The target was the Trm112p-like protein from Archaea.

Target sequence: MNKTMTDILACPIDKNHPLELFEINEKSDIVSEGVLFCPKCTRFYPIIEEIPIMLPDELRDKKQEMEFLENFKDKLPEKIITKAKPWHL

Starting minibinder sequence: HKDLRLARKIRNLLAELRDYARDVINEIYDDVGKAPELKKAAEKKVKELTKKVDKLAKKSKKVGKLARKFLQLGASFLSAISTIIANHQ

In silico complex, binder last:
Amino acid sequence: MNKTMTDILACPIDKNHPLELFEINEKSDIVSEGVLFCPKCTRFYPIIEEIPIMLPDELRDKKQEMEFLENFKDKLPEKIITKAKPWHL
Amino acid sequence: HKDLRLARKIRNLLAELRDYARDVINEIYDDVGKAPELKKAAEKKVKELTKKVDKLAKKSKKVGKLARKFLQLGASFLSAISTIIANHQ
């Protein structure tokens, strides 16, 4: 995901804009892994393979995303790791 | 041998999706008015790639996780475009 996409992306649940970007891995302004966070509904959306997982909760993979949070817990803030929706550590 | 070759083919299709998504999103960033047209083209492209992934995944259960990752990333890409469209209406 290009970092500038935060200028045009909105939360798929509540349409809140802008979303907060937390970068984990990047190369040349492309975020390969990271998080988009909605401060209004407190949902997080992992960025995997440069694509943000901007889906309704029922279409998301809880097991994959819990593994994502565990793997990157030292690089993400508490509001995401322990408090975010739809799930957290 | 067979499972490694199948996985490589699905990873190549995943890379094609990622590269296509990057180009489409950059084009939308340059001209957000194109987002509805580009979404229609993207839906067709994702459907085309998904058919190829499904055909490969039928040949071995061992590539099923990789195929599901592809499917989720395809759906997530289309959803990201939808959030952009909704944010600019």
């Amino acid at each position: 995901m290009n970092k500038t996409m935060t200028d045009i992306l909105a939360c798929p649940i509540d349409k809140n804009h802008p979303l907060e970007l937390f970068e984990i891995n990047e190369k040349s302004d492309i975020v390969s892994e990271g998080v988009l966070f909605c401060p209004k509904c407190t949902r997080f959306y992992p960025i995997i393979e440069e694509i943000p997982i901007m889906l309704p909760d029922e279409l998301r993979d809880k097991k994959q995303e819990m593994e994502f949070l565990e793997n990157f817990k030292d690089k993400l803030p508490e509001k995401i790791i322990t408090k975010a929706k739809p799930w957290h550590l | 041998h067979k499972d490694l070759r199948l996985a490589r083919k699905i990873r190549n299709l995943l890379a094609e999706l990622r590269d296509y998504a990057r180009d489409v999103i950059n084009e939308i960033y340059d001209d957000v008015g194109k987002a509805p047209e580009l979404k229609k083209a993207a839906e067709k492209k994702v459907k085309e790639l998904t058919k190829k992934v499904d055909k490969l995944a039928k040949k071995s259960k061992k590539v099923g996780k990789l195929a599901r990752k592809f499917l989720q990333l395809g759906a997530s890409f289309l959803s990201a475009i939808s959030t952009i469209i909704a944010n600019h209406q």

All structures and outcomes below were computed from models of the binding interface, and none was measured.

The first mutant was Ser76Trp, in binder helix 3, where the serine lay against target Ile53. As for binding, the prediction came out far worse, and Ser76 was kept. The mutant could not be placed reliably on the target, probably because there was no room for an indole ring.

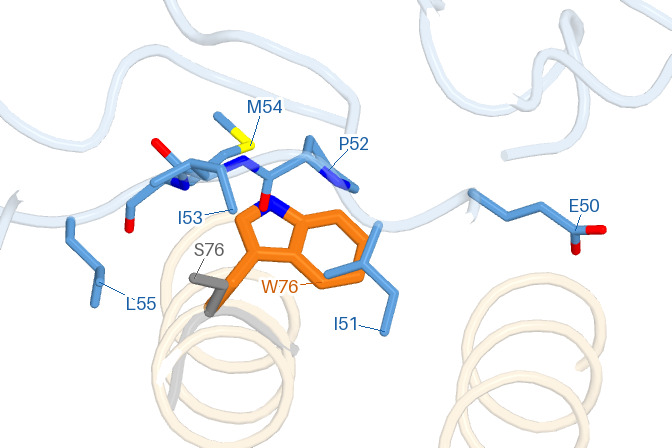
Ser76Trp laid onto the earlier design's pose, with the old side chain gray, the new one orange and target residues Glu50 to Leu55 blue. The close-ups each come from a single predicted structure, whose polar contacts are dashed; the discussion ignores those that don't recur across predictions.

Ser79Leu, also in helix 3, replaced a serine that hydrogen-bonded to the backbone of target Met54. Its predicted effect on binding was unfavorable, and it was dropped. No dependable bound arrangement emerged. Leucine cannot make that side-chain hydrogen bond, though its extra bulk may also have been responsible.

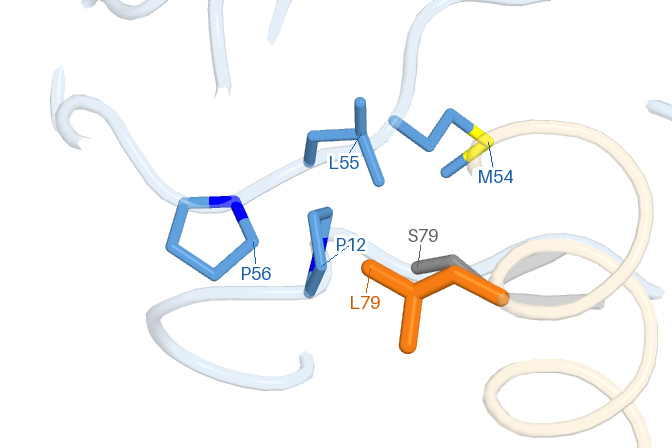
Ser79Leu beside target Pro12, Met54, Leu55 and Pro56.

Ile25Leu changed a helix 1 residue that rested on target Met5. Predicted affinity rose sharply, making this the best design so far. Leucine still touched Met5, while binder His88 lost contact with target Ile8, so the contacts did not explain the gain. Leucine branches farther from the backbone than isoleucine and may have suited the helix better.

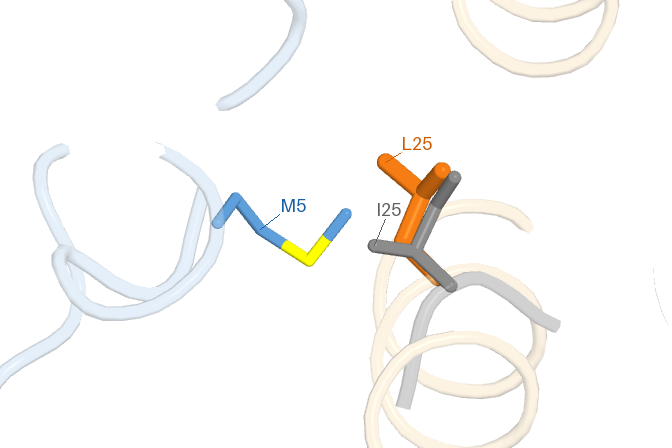
Ile25Leu beside target Met5.

Leu17Arg put a charge in helix 1 where leucine had packed against target Ile51. With this mutation, the binder was expected to bind less tightly, so Leu17 stayed. Arginine only grazed Ile51, and binder Leu14 and Arg18 lost their contacts with target Glu49, including the Arg18 salt bridge. These losses probably outweighed a contact gained between binder Asn87 and target His17.

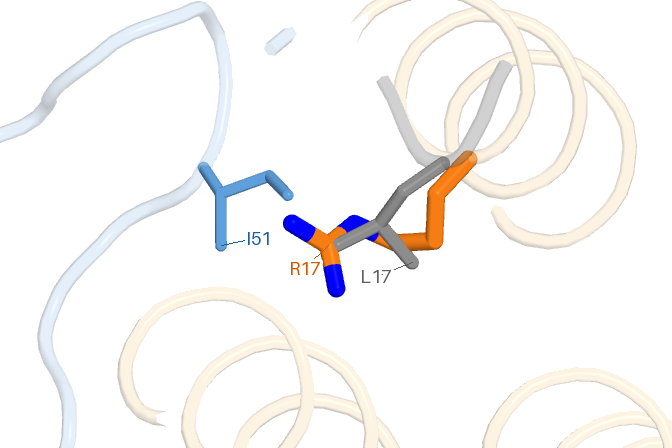
Leu17Arg next to target Ile51.

Leu25Val shortened the helix 1 side chain facing target Met5. The binder ended up with far worse modelled binding, and Leu25 was retained. Valine still reached Met5, and binder Ala75 and His88 gained contacts with target Leu55 and Ile8, respectively. The cost may instead have come from shape, since valine, like isoleucine, branches right beside the backbone.

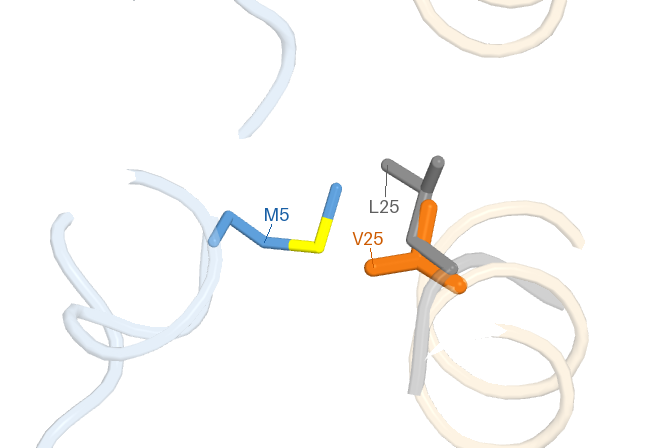
Leu25Val with target Met5.

Ile84His altered a helix 3 residue nestled against target Ile8 and Leu9. The computed verdict on binding was strongly unfavorable, and the mutation was discarded. The model gave no trustworthy placement for the binder. A polar imidazole was presumably a poor partner for these aliphatic side chains.

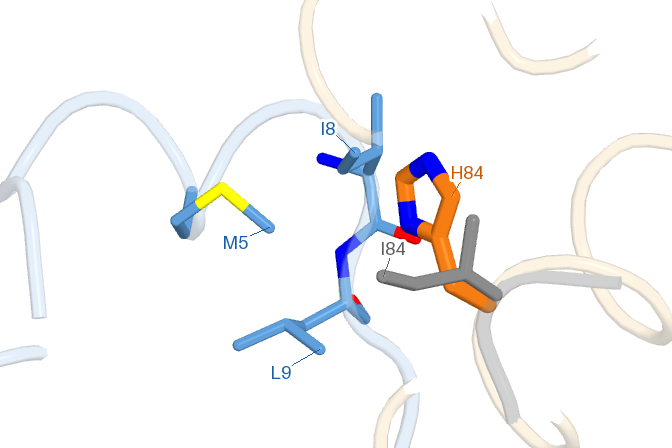
Ile84His superimposed on the earlier design's pose, with target Met5, Ile8 and Leu9.

Tyr29Asn removed a helix 1 ring that touched target Thr4, Met5, Asp7 and Ile8 and hydrogen-bonded to Asp7. Predicted affinity stayed about level, and Tyr29 remained. Asparagine touched Thr4 and Met5 and hydrogen-bonded to Thr4. Elsewhere, binder Ala80 met target Met54, while binder Asn87 lost its hydrogen bond to the target Ile8 backbone. The gains and losses may have cancelled.

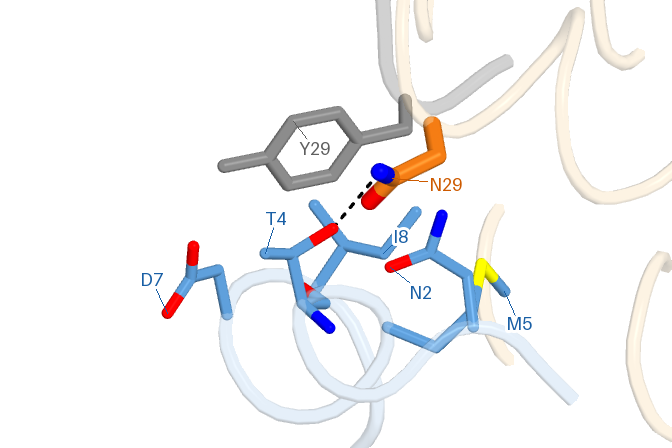
Tyr29Asn among target Asn2, Thr4, Met5, Asp7 and Ile8.

Ile28Leu/Ser79Trp changed a helix 1 isoleucine that skimmed target Ile8 and the helix 3 serine bonded to the target Met54 backbone. With this pair, weaker binding was expected, and neither mutation was kept. Leu28 remained marginal, while Trp79 traded the hydrogen bond for packing on target Leu55, Pro56 and Leu59. Binder Asn87 lost its hold on target Ile8 and Ala10. The large ring may have displaced helix 3, but neither mutation was tested alone.

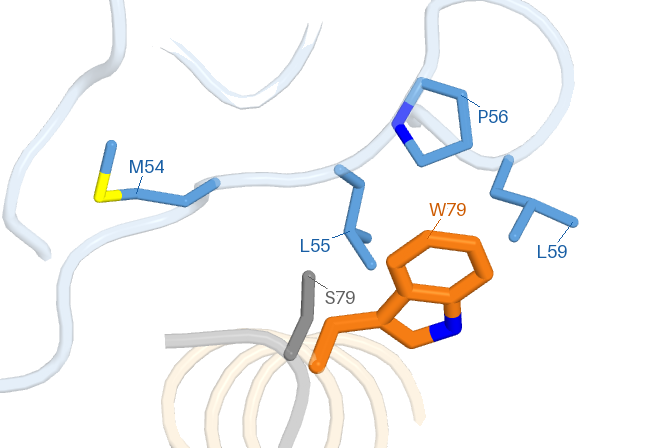
Ser79Trp near target Met54, Leu55, Pro56 and Leu59.

Ser79Gly/Asn87Arg replaced that same serine and a helix 3 asparagine that touched target Ala10 and hydrogen-bonded to the target Ile8 backbone. Computed affinity went up, and the pair joined the best design so far. Gly79 only brushed target Met54 and Leu55. Arg87 hydrogen-bonded to the target backbone at Asp7 and Leu9 and lay against Ile8, Ala10 and His17. Binder Ala80 and His88 gained contacts with target Met54 and Ile8, respectively. Arginine's reach toward backbone carbonyls and glycine's small size could both have helped, and their effects were not separated.

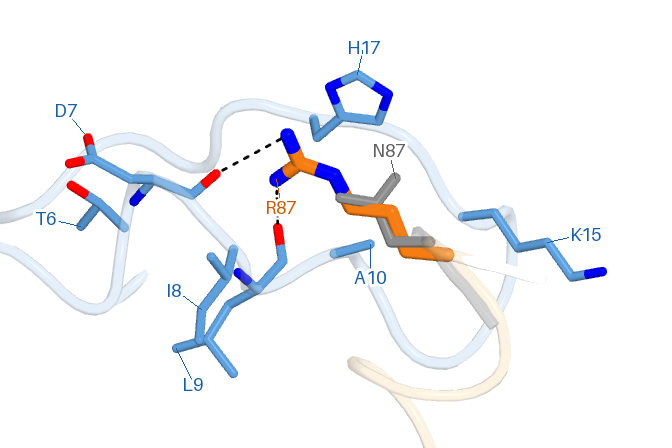
Asn87Arg with target Thr6 to Ala10, Lys15 and His17.

Leu14Ile reshaped a helix 1 side chain that leaned on target Glu49. Its effect on modelled binding was judged neutral, and Leu14 stayed. Isoleucine kept the contact, and binder His88 added a hydrogen bond to the target Ile8 backbone. Either isomer seemed able to supply the packing against the glutamate.

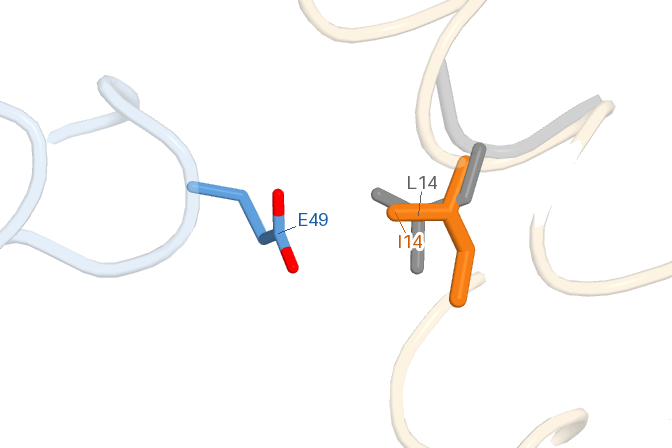
Leu14Ile beside target Glu49.

Ser76Gly removed the helix 3 side chain lying against target Ile53. Predicted affinity increased, and this mutant became the best design so far. Glycine lightly touched the target from Ile51 to Leu55. Binder Gln72 gained hydrogen bonds to the target backbone at Leu59 and Asp61 and packed against Arg60, although binder Phe77 lost contact with target Ile51. Removing the side chain probably let helix 3 settle closer to the target.

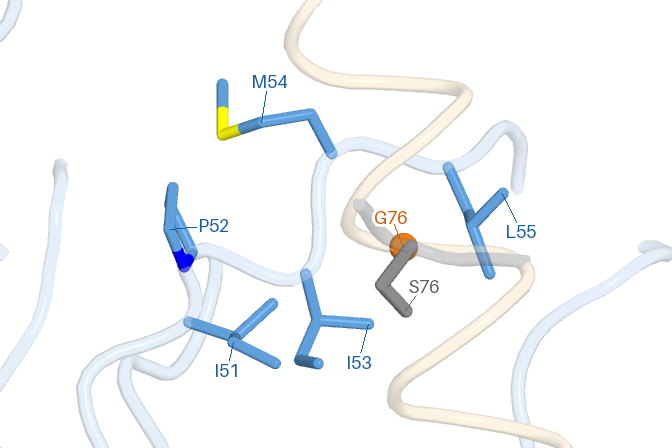
Ser76Gly facing target Ile51 to Leu55.

Leu14Ile was tried again with Gly76 in place, the leucine still resting on target Glu49. The binder was expected to bind about as tightly as before, and Leu14 was again retained. Isoleucine preserved that contact, while binder Gln72 lost its packing against target Arg60. Branching appeared to matter little at position 14.

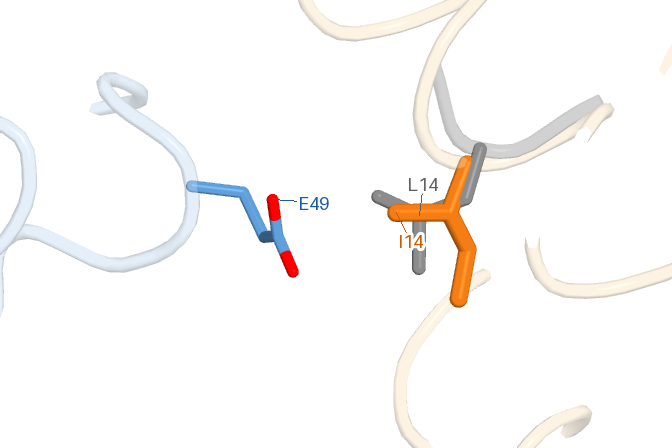
Leu14Ile and target Glu49.

Arg18Glu/Arg22Glu reversed two charges in helix 1. Arg18 had touched target Glu49 and Glu50 and formed a salt bridge with Glu49, while Arg22 had formed one with Glu50. As for this pair, predicted binding ended up far worse, and both arginines were kept. Glu18 sat against target Glu49 and Glu22 near target Glu50, and binder Arg87 lost its hydrogen bond to the target Leu9 backbone. Replacing attraction with repulsion was the likely cause, though each mutation's share was unknown.

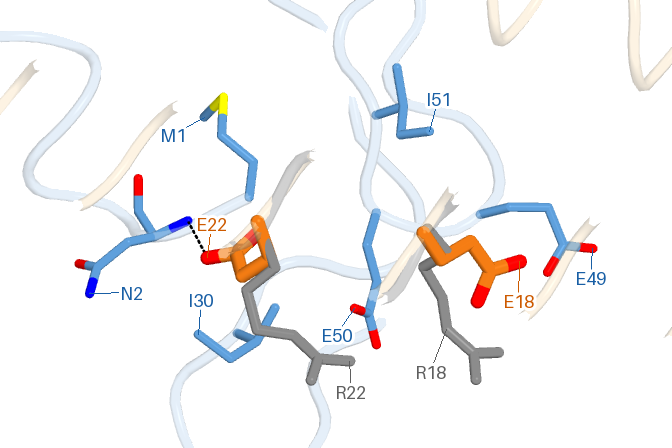
Arg18Glu/Arg22Glu opposite target Glu49, Glu50 and Ile51.

His88Phe exchanged the ring that touched target Ile8 at the end of helix 3. The predicted effect on binding was neutral, and His88 remained. Phenylalanine made the same contact, suggesting that histidine's polar atoms contributed little here.

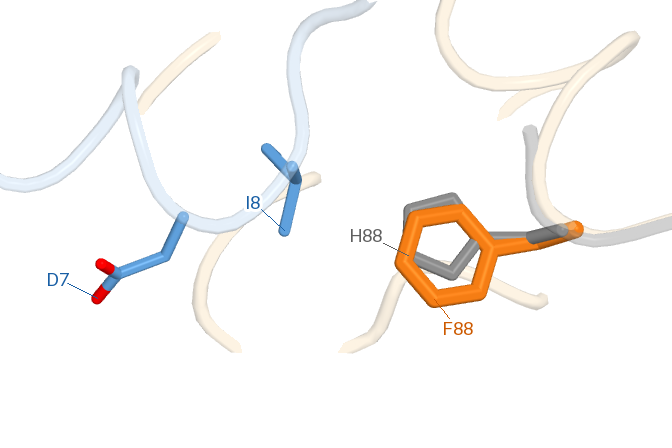
His88Phe near target Asp7 and Ile8.

Gly76Phe added a ring to helix 3 where glycine had skimmed target Ile51 to Leu55. Computed affinity fell steeply, and Gly76 was kept. No reliable complex was obtained. As with tryptophan, the side chain was probably too large for a site that tolerated serine and favored glycine.

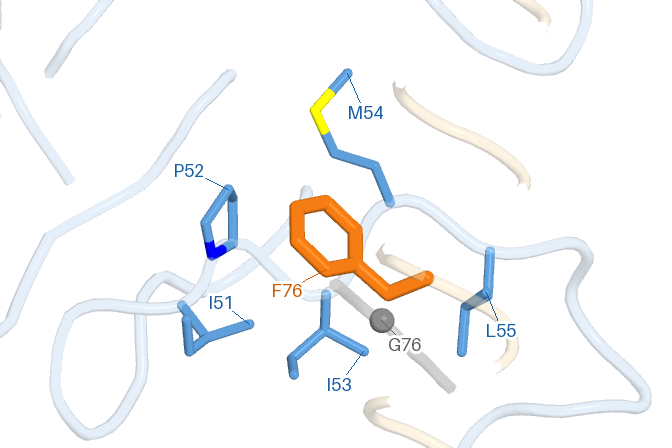
Gly76Phe overlaid on the earlier design's pose, with target Ile51 to Leu55.

Leu25Phe enlarged the helix 1 residue that by then touched target Met5 and Pro52. With this mutation, the binder was expected to bind about as well as before, so Leu25 stayed. Phenylalanine kept both contacts. Like leucine, it is hydrophobic and unbranched at the beta carbon, which may be what this position required.

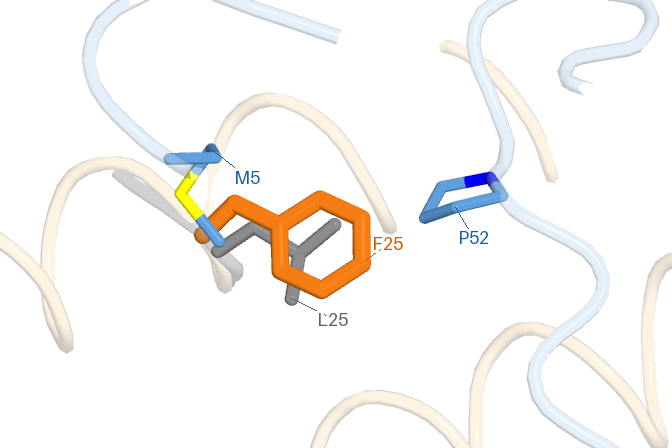
Leu25Phe with target Met5 and Pro52.

The best design overall carried Ile25Leu/Ser76Gly/Ser79Gly/Asn87Arg. Its interface was modelled with confidence, and it was predicted to bind far better than the start.

Final sequence: HKDLRLARKIRNLLAELRDYARDVLNEIYDDVGKAPELKKAAEKKVKELTKKVDKLAKKSKKVGKLARKFLQLGAGFLGAISTIIARHQ

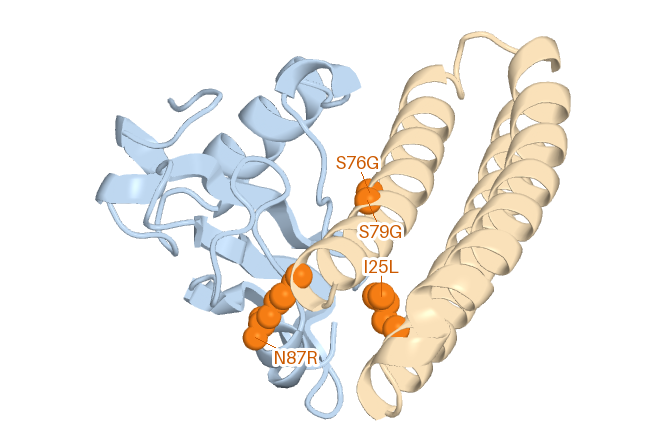
The final complex, with the target pale blue, the binder pale orange and the side chains that differ from the start as orange spheres.

The predictions favored hydrophobic binder residues against the target's nonpolar patches: Leu17 on Ile51, Ile84 on Ile8 and Leu9, and leucine or phenylalanine at position 25 on Met5 and Pro52. They also favored arginines at binder positions 18 and 22 opposite target Glu49 and Glu50, glycine at 76 against the target's Ile51 to Leu55 loop, and Gly79 together with an Arg87 that reached the target backbone. Binder positions 14, 29 and 88 tolerated the substitutions tried. The changes to avoid, by these predictions, were bulk at 76 and probably 79, beta-branching at 25, a charged or polar replacement at 17 or 84, and acidic residues facing the target's paired glutamates.